# Shaping a nanobody for a MerR-type protein

The target is an HTH MerR-type domain-containing protein from Pediococcus ethanolidurans. The binding site spans helices and loops, mixing hydrophobic side chains, charged residues and exposed backbone.

Target sequence: MKIKDAAKLIGIPTETIYYYERAGIIPKVGRDKSGYRDYQTSDLNWLFMVKRFRQTGFSVASIKRFTDMLVSPEDHREEEKQFLNNQLAEVDQKIIALQESKAMLKYKIETFDYHLGLANDKEHPTPEKMWENPNFNLD

Starting nanobody: QVQLAESGGGLVQPGGSLRLSCSASGGDFSRFRLGWYRQAPGKQRELVASIYTLGEVKTNYADSVKGRFTISRDNVEKRVYLEMNNLKPEDTAVYYCNARELLWDYWGQGTQVTVSS

Structure prediction before any mutation:
Amino acid sequence: MKIKDAAKLIGIPTETIYYYERAGIIPKVGRDKSGYRDYQTSDLNWLFMVKRFRQTGFSVASIKRFTDMLVSPEDHREEEKQFLNNQLAEVDQKIIALQESKAMLKYKIETFDYHLGLANDKEHPTPEKMWENPNFNLD
Amino acid sequence: QVQLAESGGGLVQPGGSLRLSCSASGGDFSRFRLGWYRQAPGKQRELVASIYTLGEVKTNYADSVKGRFTISRDNVEKRVYLEMNNLKPEDTAVYYCNARELLWDYWGQGTQVTVSS
Repeated sequence: MKIKDAAKLIGIPTETIYYYERAGIIPKVGRDKSGYRDYQTSDLNWLFMVKRFRQTGFSVASIKRFTDMLVSPEDHREEEKQFLNNQLAEVDQKIIALQESKAMLKYKIETFDYHLGLANDKEHPTPEKMWENPNFNLD
Repeated sequence: QVQLAESGGGLVQPGGSLRLSCSASGGDFSRFRLGWYRQAPGKQRELVASIYTLGEVKTNYADSVKGRFTISRDNVEKRVYLEMNNLKPEDTAVYYCNARELLWDYWGQGTQVTVSS
């Protein structure tokens, strides 16, 4: 498929796809007989993987290093696996932090009307020690 | 689905030559990193030679085979070759064709090369 269709399918702007190829974040894309870029399933899978890595906060430098290992004539399978394990661990830490933040927001929402009612009654409960709440400290 | 089939193995005297061939079906052959691996009894599978051709041709050889072995590919016939010259008894192994497409590895069934007097 052509770059316009690849961009629509994967959800990446065409200028970003050109940048990824130029910067070596994805491998060079093959061309058809007319000289136009022809995106195959392997190219689309690579673009999708890069999109997901970027959405989770991976730097373009780290993605480029991973791409360099994948296209290397040398065997980097153990280093590739270690890269993926390290990135998974990084994502897991972000999930924990977001779960902690979600729990605190949920608590504030659930208690919002109660605190408003207490302000109207001029009664003020003792503030809880939020740092001791296990729902806000999951590790 | 990508399928690989090796041929050209056999018994050869020390100092002899063999040419291994691997045919591929399925996938996008022009995008594959192609390689030959070998495994001797009781040893781990090791990279012998590899070739990647998106952009400039990039090759790599194990130190033990440099100057004796040559990898090449034919994108029209969807084949990868290993020209093995000046064979030594330590080259005796099962030789496997490998293709890699991004996150996928494909392997052939292997072909036996035996170097013995």

Every structure and binding outcome here is computed rather than measured. Residues are numbered sequentially along each chain, without an antibody numbering scheme. Each step mutates the template, meaning the best nanobody so far, and is compared with it.

## CDR3 and the target's helices

What happens with proline in place of Thr59, histidine in place of Glu101 and isoleucine in place of Leu103? Thr59 grazes target Pro73, Glu101 rests on target Ser42, and Leu103 on target Met49.

Result: Predicted binding is reduced. His101 adds a hydrogen bond to target Asn45, while Ile103 shifts to target Phe66 and Leu70. These contacts do not explain the decline.

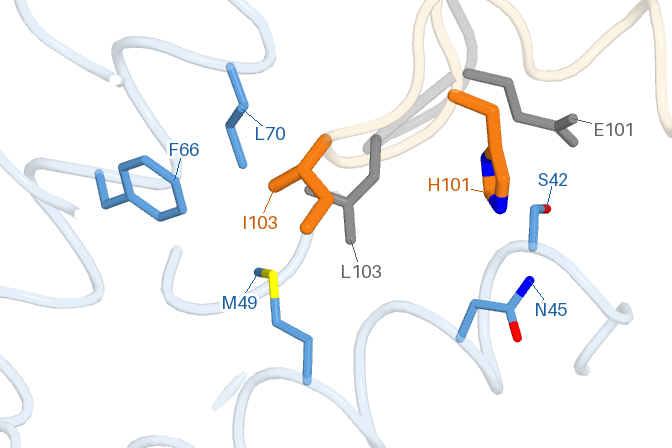
Histidine at 101 and isoleucine at 103 near target Asn45, Met49 and Phe66, with old side chains gray, new ones orange and target residues blue. Each close-up shows one of several predicted models, with close polar atoms joined by dashes; some don't hold up in repeat predictions, and the text doesn't count them.

How about methionine in place of Leu54, phenylalanine in place of Leu103 and glutamate in place of Asp105? Leu54 brushes target Lys28, Leu103 meets target Met49, and Asp105 forms a salt bridge with target Arg77.

Result: This design comes out ahead in the prediction and becomes the template. Phe103 spans target Met49, Phe66 and Leu84, Glu105 keeps the bridge, and Met54 stays peripheral. The ring plausibly fills the hydrophobic patch better, though its contribution is not isolated.

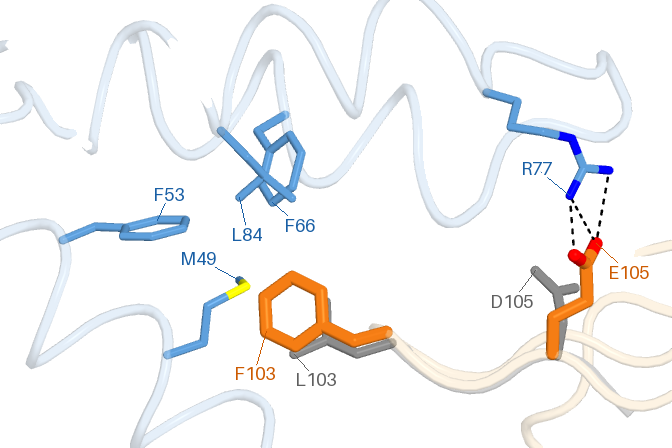
Phenylalanine at 103 and glutamate at 105 with target Met49, Phe66, Arg77 and Leu84.

What follows from threonine in place of Asp28, serine in place of Met54 and phenylalanine in place of Leu102? Asp28 hydrogen-bonds to target Ser42, Met54 skims target Lys28 and Gly30, and Leu102 lies against target Asn45, Trp46 and Met49.

Result: Computed binding goes down. Phe102 keeps the same partners and Ser54 remains marginal, but Thr28 has no lasting contact. The lost hydrogen bond may contribute.

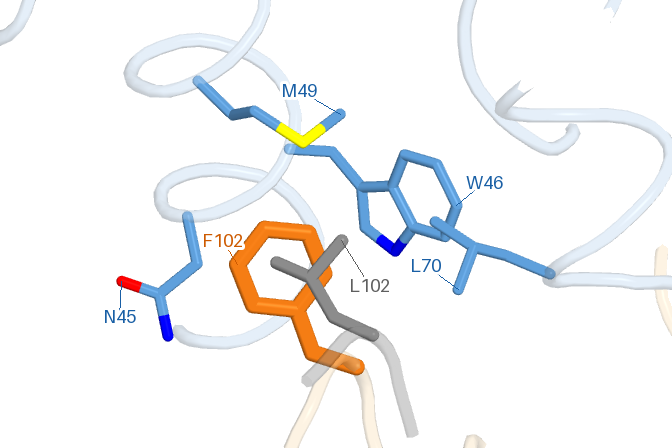
Phenylalanine at 102 with target Asn45, Trp46 and Met49.

## CDR1 and CDR3 across the site

What does lysine in place of Arg33 do? The arginine hydrogen-bonds to the backbone of target Ser72 and Glu74, close to the target's positively charged Arg77.

Result: Predicted binding is improved, and Lys33 joins the template. It bonds to the backbone of target Leu70 and Ser72 and no longer crowds Arg77, which probably eases charge repulsion while preserving a hold on the backbone.

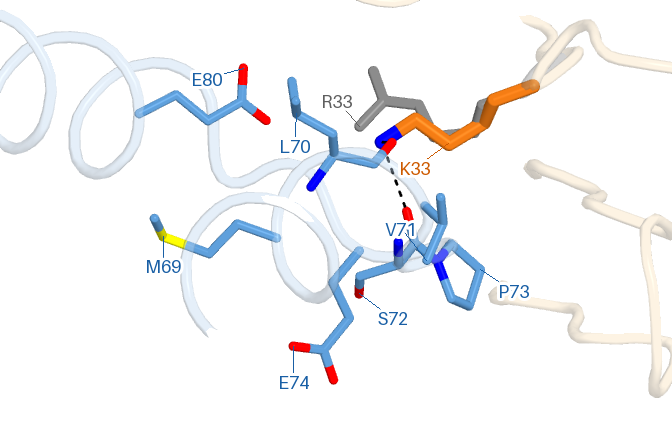
Lysine at 33 beside target Leu70, Ser72 and Glu74.

What about methionine in place of Asp28, leucine in place of Lys33 and asparagine in place of Glu101? Asp28 and Glu101 both contact target Ser42, while Lys33 holds the target backbone at Leu70 and Ser72.

Result: The design falls far behind in the prediction, with no reliable placement on the target. Methionine and leucine cannot replace the side-chain hydrogen bonds at 28 and 33, which is a possible cause.

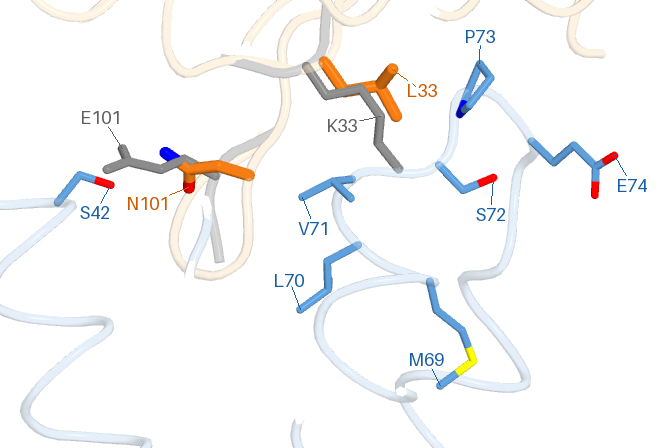
Leucine at 33 and asparagine at 101, with target Ser42, Leu70 and Ser72.

How does valine in place of Glu101 fare? The glutamate leans on target Ser42 without forming a salt bridge.

Result: Computed binding goes up, so Val101 is carried forward. It only grazes target Ser42 and Trp46, and nanobody Arg31 loses a hydrogen bond to that serine. Contacts do not explain the gain, but removing an unpaired charge may help.

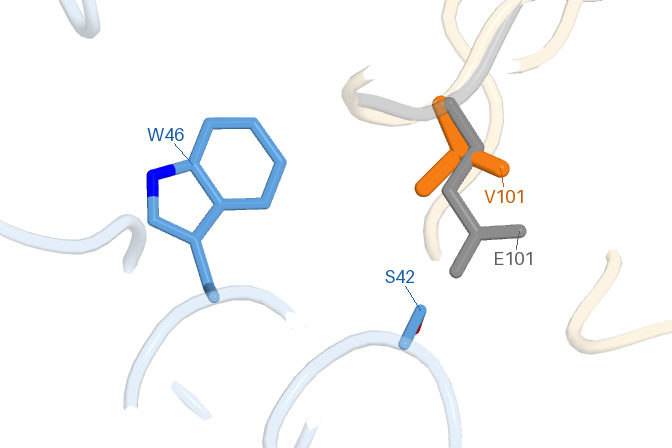
Valine at 101 near target Ser42 and Trp46.

What comes of alanine in place of Arg31 and tyrosine in place of both Leu102 and Phe103? Arg31 bonds to the backbone of target Asp38, touches target Gln40 and pairs with target Asp43. Leu102 and Phe103 cover the patch around target Met49.

Result: Predicted binding is greatly reduced, and the complex cannot be modelled with confidence. Losing a salt bridge and bringing hydroxyl groups onto a hydrophobic surface could both be costly.

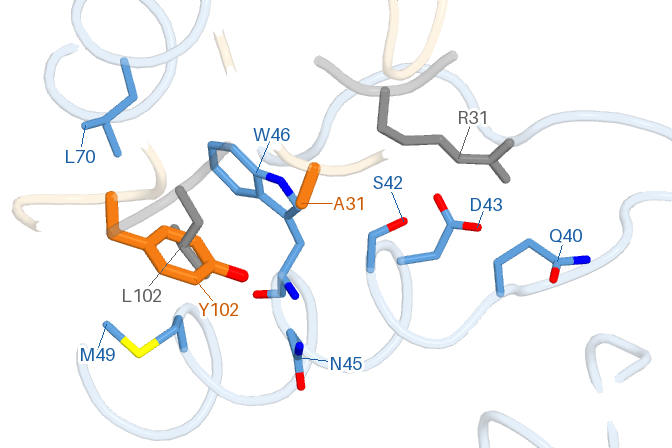
Tyrosine at 102 and alanine at 31, with target Gln40, Asp43, Trp46 and Met49.

## Around the target's Pro73 loop and Arg77

What is the effect of threonine in place of Ser50? The serine sits against target Pro73 and hydrogen-bonds to its backbone.

Result: Predicted binding is essentially unchanged, and the template keeps serine. Threonine, which also carries a hydroxyl, makes the same contacts. Nanobody Tyr37 loses its hydrogen bond to target Asp75 at little apparent cost.

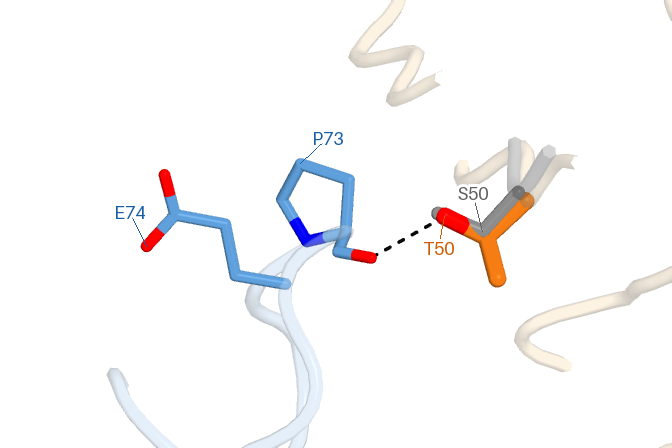
Threonine at 50 beside target Pro73 and Glu74.

And methionine in place of Ser50, which removes the hydroxyl next to target Pro73?

Result: Computed binding again holds about level, so serine stays. Met50 touches the proline without bonding to it, while nanobody Asn60 picks up a hydrogen bond to its backbone, perhaps compensating.

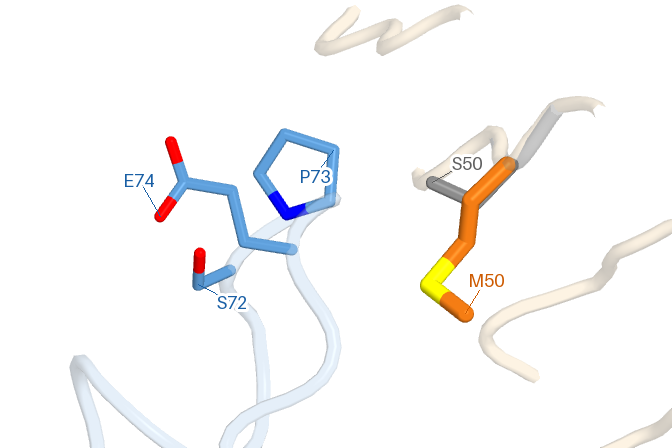
Methionine at 50 with target Ser72, Pro73 and Glu74.

What happens with serine in place of Lys33, the residue bonded to the backbone of target Leu70 and Ser72?

Result: The mutation is computed to be unfavorable. Ser33 makes only faint contact with target Ser72 and seems too short to reproduce lysine's hydrogen bonds.

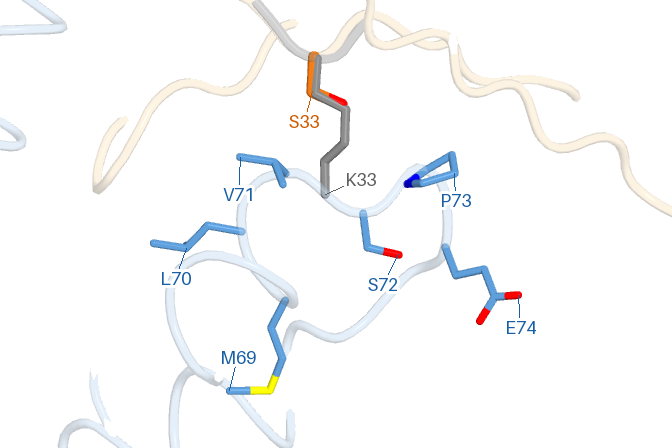
Serine at 33 with target Leu70, Val71 and Ser72.

How about tryptophan in place of Glu105, the salt-bridge partner of target Arg77?

Result: This step comes out behind in the prediction. Trp105 lies against the arginine but cannot offset its charge, and nanobody Tyr37 loses its bonds to target Asp75 and Arg77. Packing appears a poor substitute for this polar network.

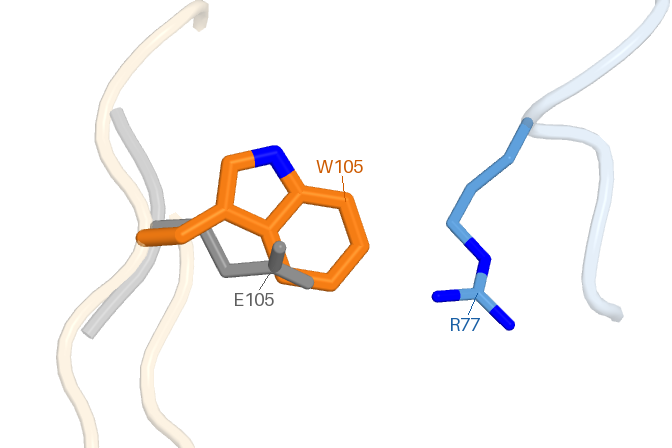
Tryptophan at 105 beside target Arg77.

## CDR2 and the neighboring loops

What do phenylalanine in place of Tyr52, methionine in place of Arg100 and leucine in place of Phe103 do together? Tyr52 touches target Val71, Arg100 pairs with target Glu80 near target Arg77, and Phe103 covers target Met49, Phe66 and Leu84.

Result: Computed binding goes down sharply. Phe52 still meets the valine, but the salt bridge disappears and Leu103 moves to target Leu70 and Glu80. Both the missing bridge and the altered packing may matter.

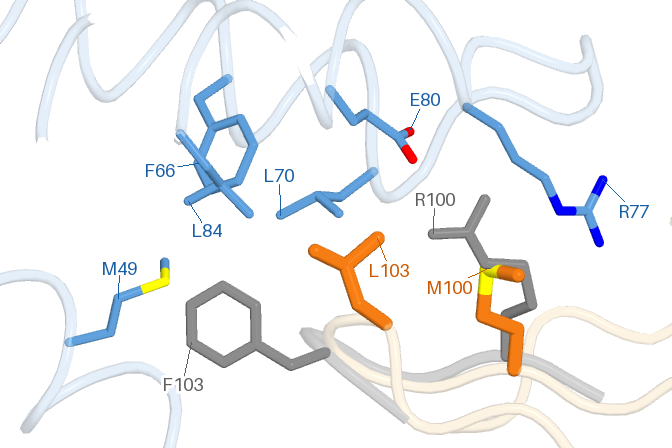
Leucine at 103 and methionine at 100, with target Met49, Phe66, Glu80 and Leu84.

What about leucine in place of Asp28, methionine in place of Tyr52 and phenylalanine in place of Leu102? Asp28 engages target Gln40 and Ser42, Tyr52 meets target Val71, and Leu102 contacts target Asn45, Trp46 and Met49.

Result: The combination is computed to be strongly unfavorable. No dependable bound arrangement emerges, so the cause is unclear, although Asp28's hydrogen-bonding side chain is again gone.

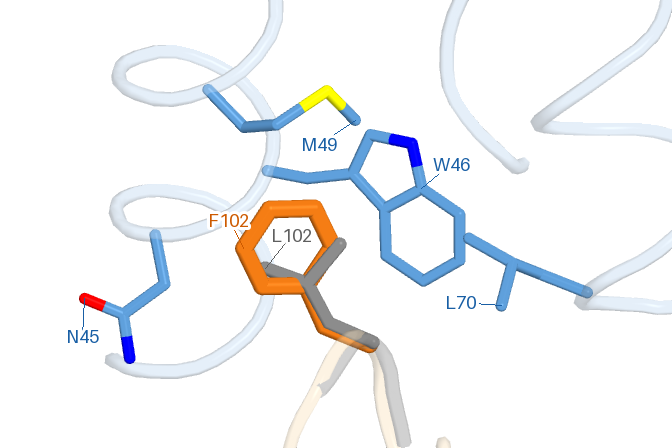
Phenylalanine at 102, shown with target Asn45, Trp46, Met49 and Leu70.

How does the template respond to arginine in place of Lys33, asparagine in place of Met54 and aspartate in place of Glu105? Lys33 bonds to target Leu70 and Ser72, Met54 now rests on target Lys28 and Val29, and Glu105 pairs with target Arg77.

Result: Predicted binding is much reduced. Asp105 keeps the bridge, and both Arg33 and Asn54 hydrogen-bond to the target backbone. However, Arg33 again sits near target Arg77, so repulsion may outweigh those bonds.

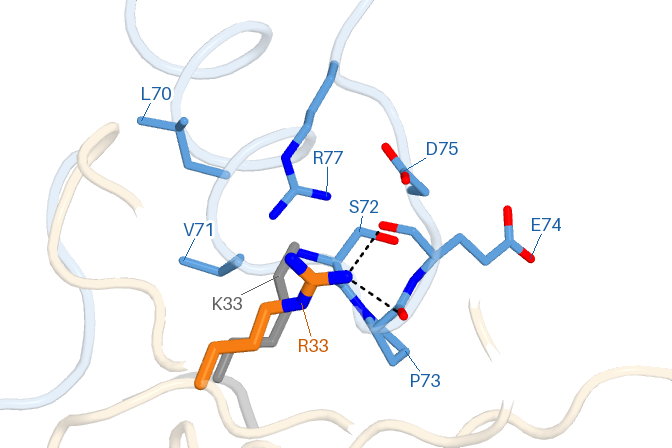
Arginine at 33 with target Ser72, Pro73, Glu74 and Arg77.

What does aspartate in place of Ser50 do, where serine touches and bonds to target Pro73?

Result: Computed binding goes down. Asp50 still touches the proline and bonds to the backbone of target Glu74, while nanobody Lys33 loses its bond to target Leu70. Since uncharged threonine and methionine are tolerated, negative charge near target Glu74 and Asp75 is the likely problem.

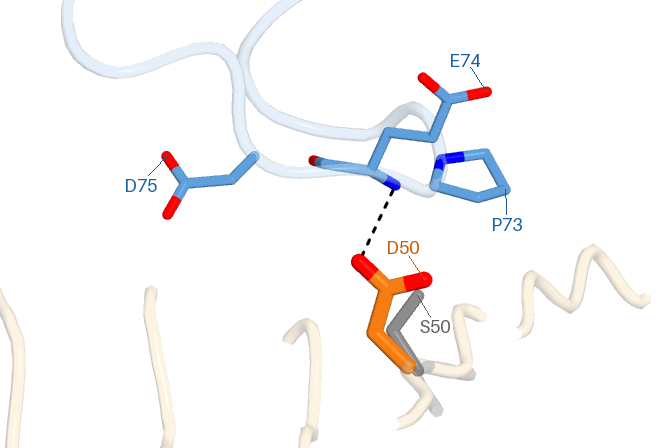
Aspartate at 50 near target Pro73, Glu74 and Asp75.

What follows from proline in place of Arg31, serine in place of Tyr52 and alanine in place of Gly55? Arg31 engages target Asp38, Gln40 and Asp43, Tyr52 rests on target Val71, and Gly55 skims target Lys28.

Result: This design comes out far behind in the prediction. Pro31 touches target Ser42 and Ala55 meets target Lys28, but Ser52 hardly reaches the valine. These small contacts probably cannot replace the salt bridge and aromatic packing.

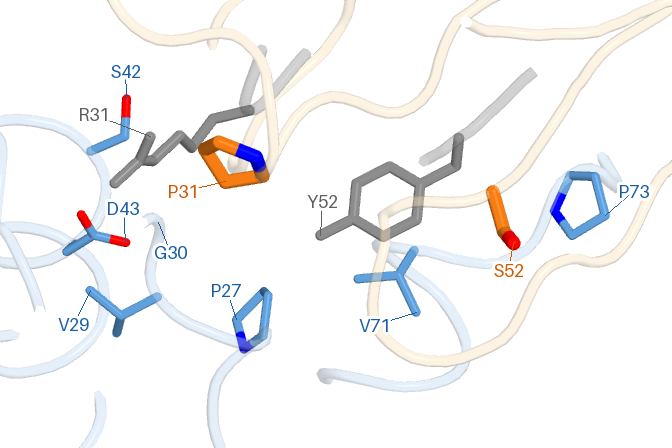
Proline at 31 and serine at 52, with target Ser42, Asp43, Val71 and Pro73.

## What this target wants from a binder

The best design carries Lys33, Met54, Val101, Phe103 and Glu105. Its predicted binding is greatly improved over the starting nanobody, and its interface is modelled with confidence.

Final sequence: QVQLAESGGGLVQPGGSLRLSCSASGGDFSRFKLGWYRQAPGKQRELVASIYTMGEVKTNYADSVKGRFTISRDNVEKRVYLEMNNLKPEDTAVYYCNARVLFWEYWGQGTQVTVSS

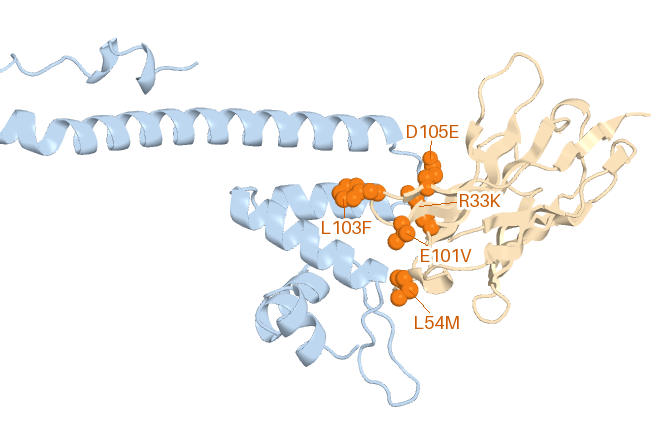
The whole final complex, with the target pale blue, the nanobody pale orange and side chains that differ from the start as orange spheres.

The predictions favor hydrophobic CDR3 residues around target Met49, with Leu102 also reaching target Trp46 and Phe103 reaching target Phe66 and Leu84. Complementary charges surround them: nanobody Arg31, Arg100 and Glu105 pair with target Asp43, Glu80 and Arg77, respectively. Asp28 hydrogen-bonds to target Ser42, and Tyr52 covers target Val71. Of these positions, only 105 is tested alone, so the other preferences are less certain.

Single mutations give the clearest guidance. The predictions favor lysine over arginine or serine at 33, valine over glutamate at 101, and glutamate over tryptophan at 105, while position 50 accepts uncharged side chains of different sizes. They argue against placing an acid at 50 beside the target's acidic loop, bringing extra positive charge close to target Arg77, or trading established salt bridges for hydrophobic bulk.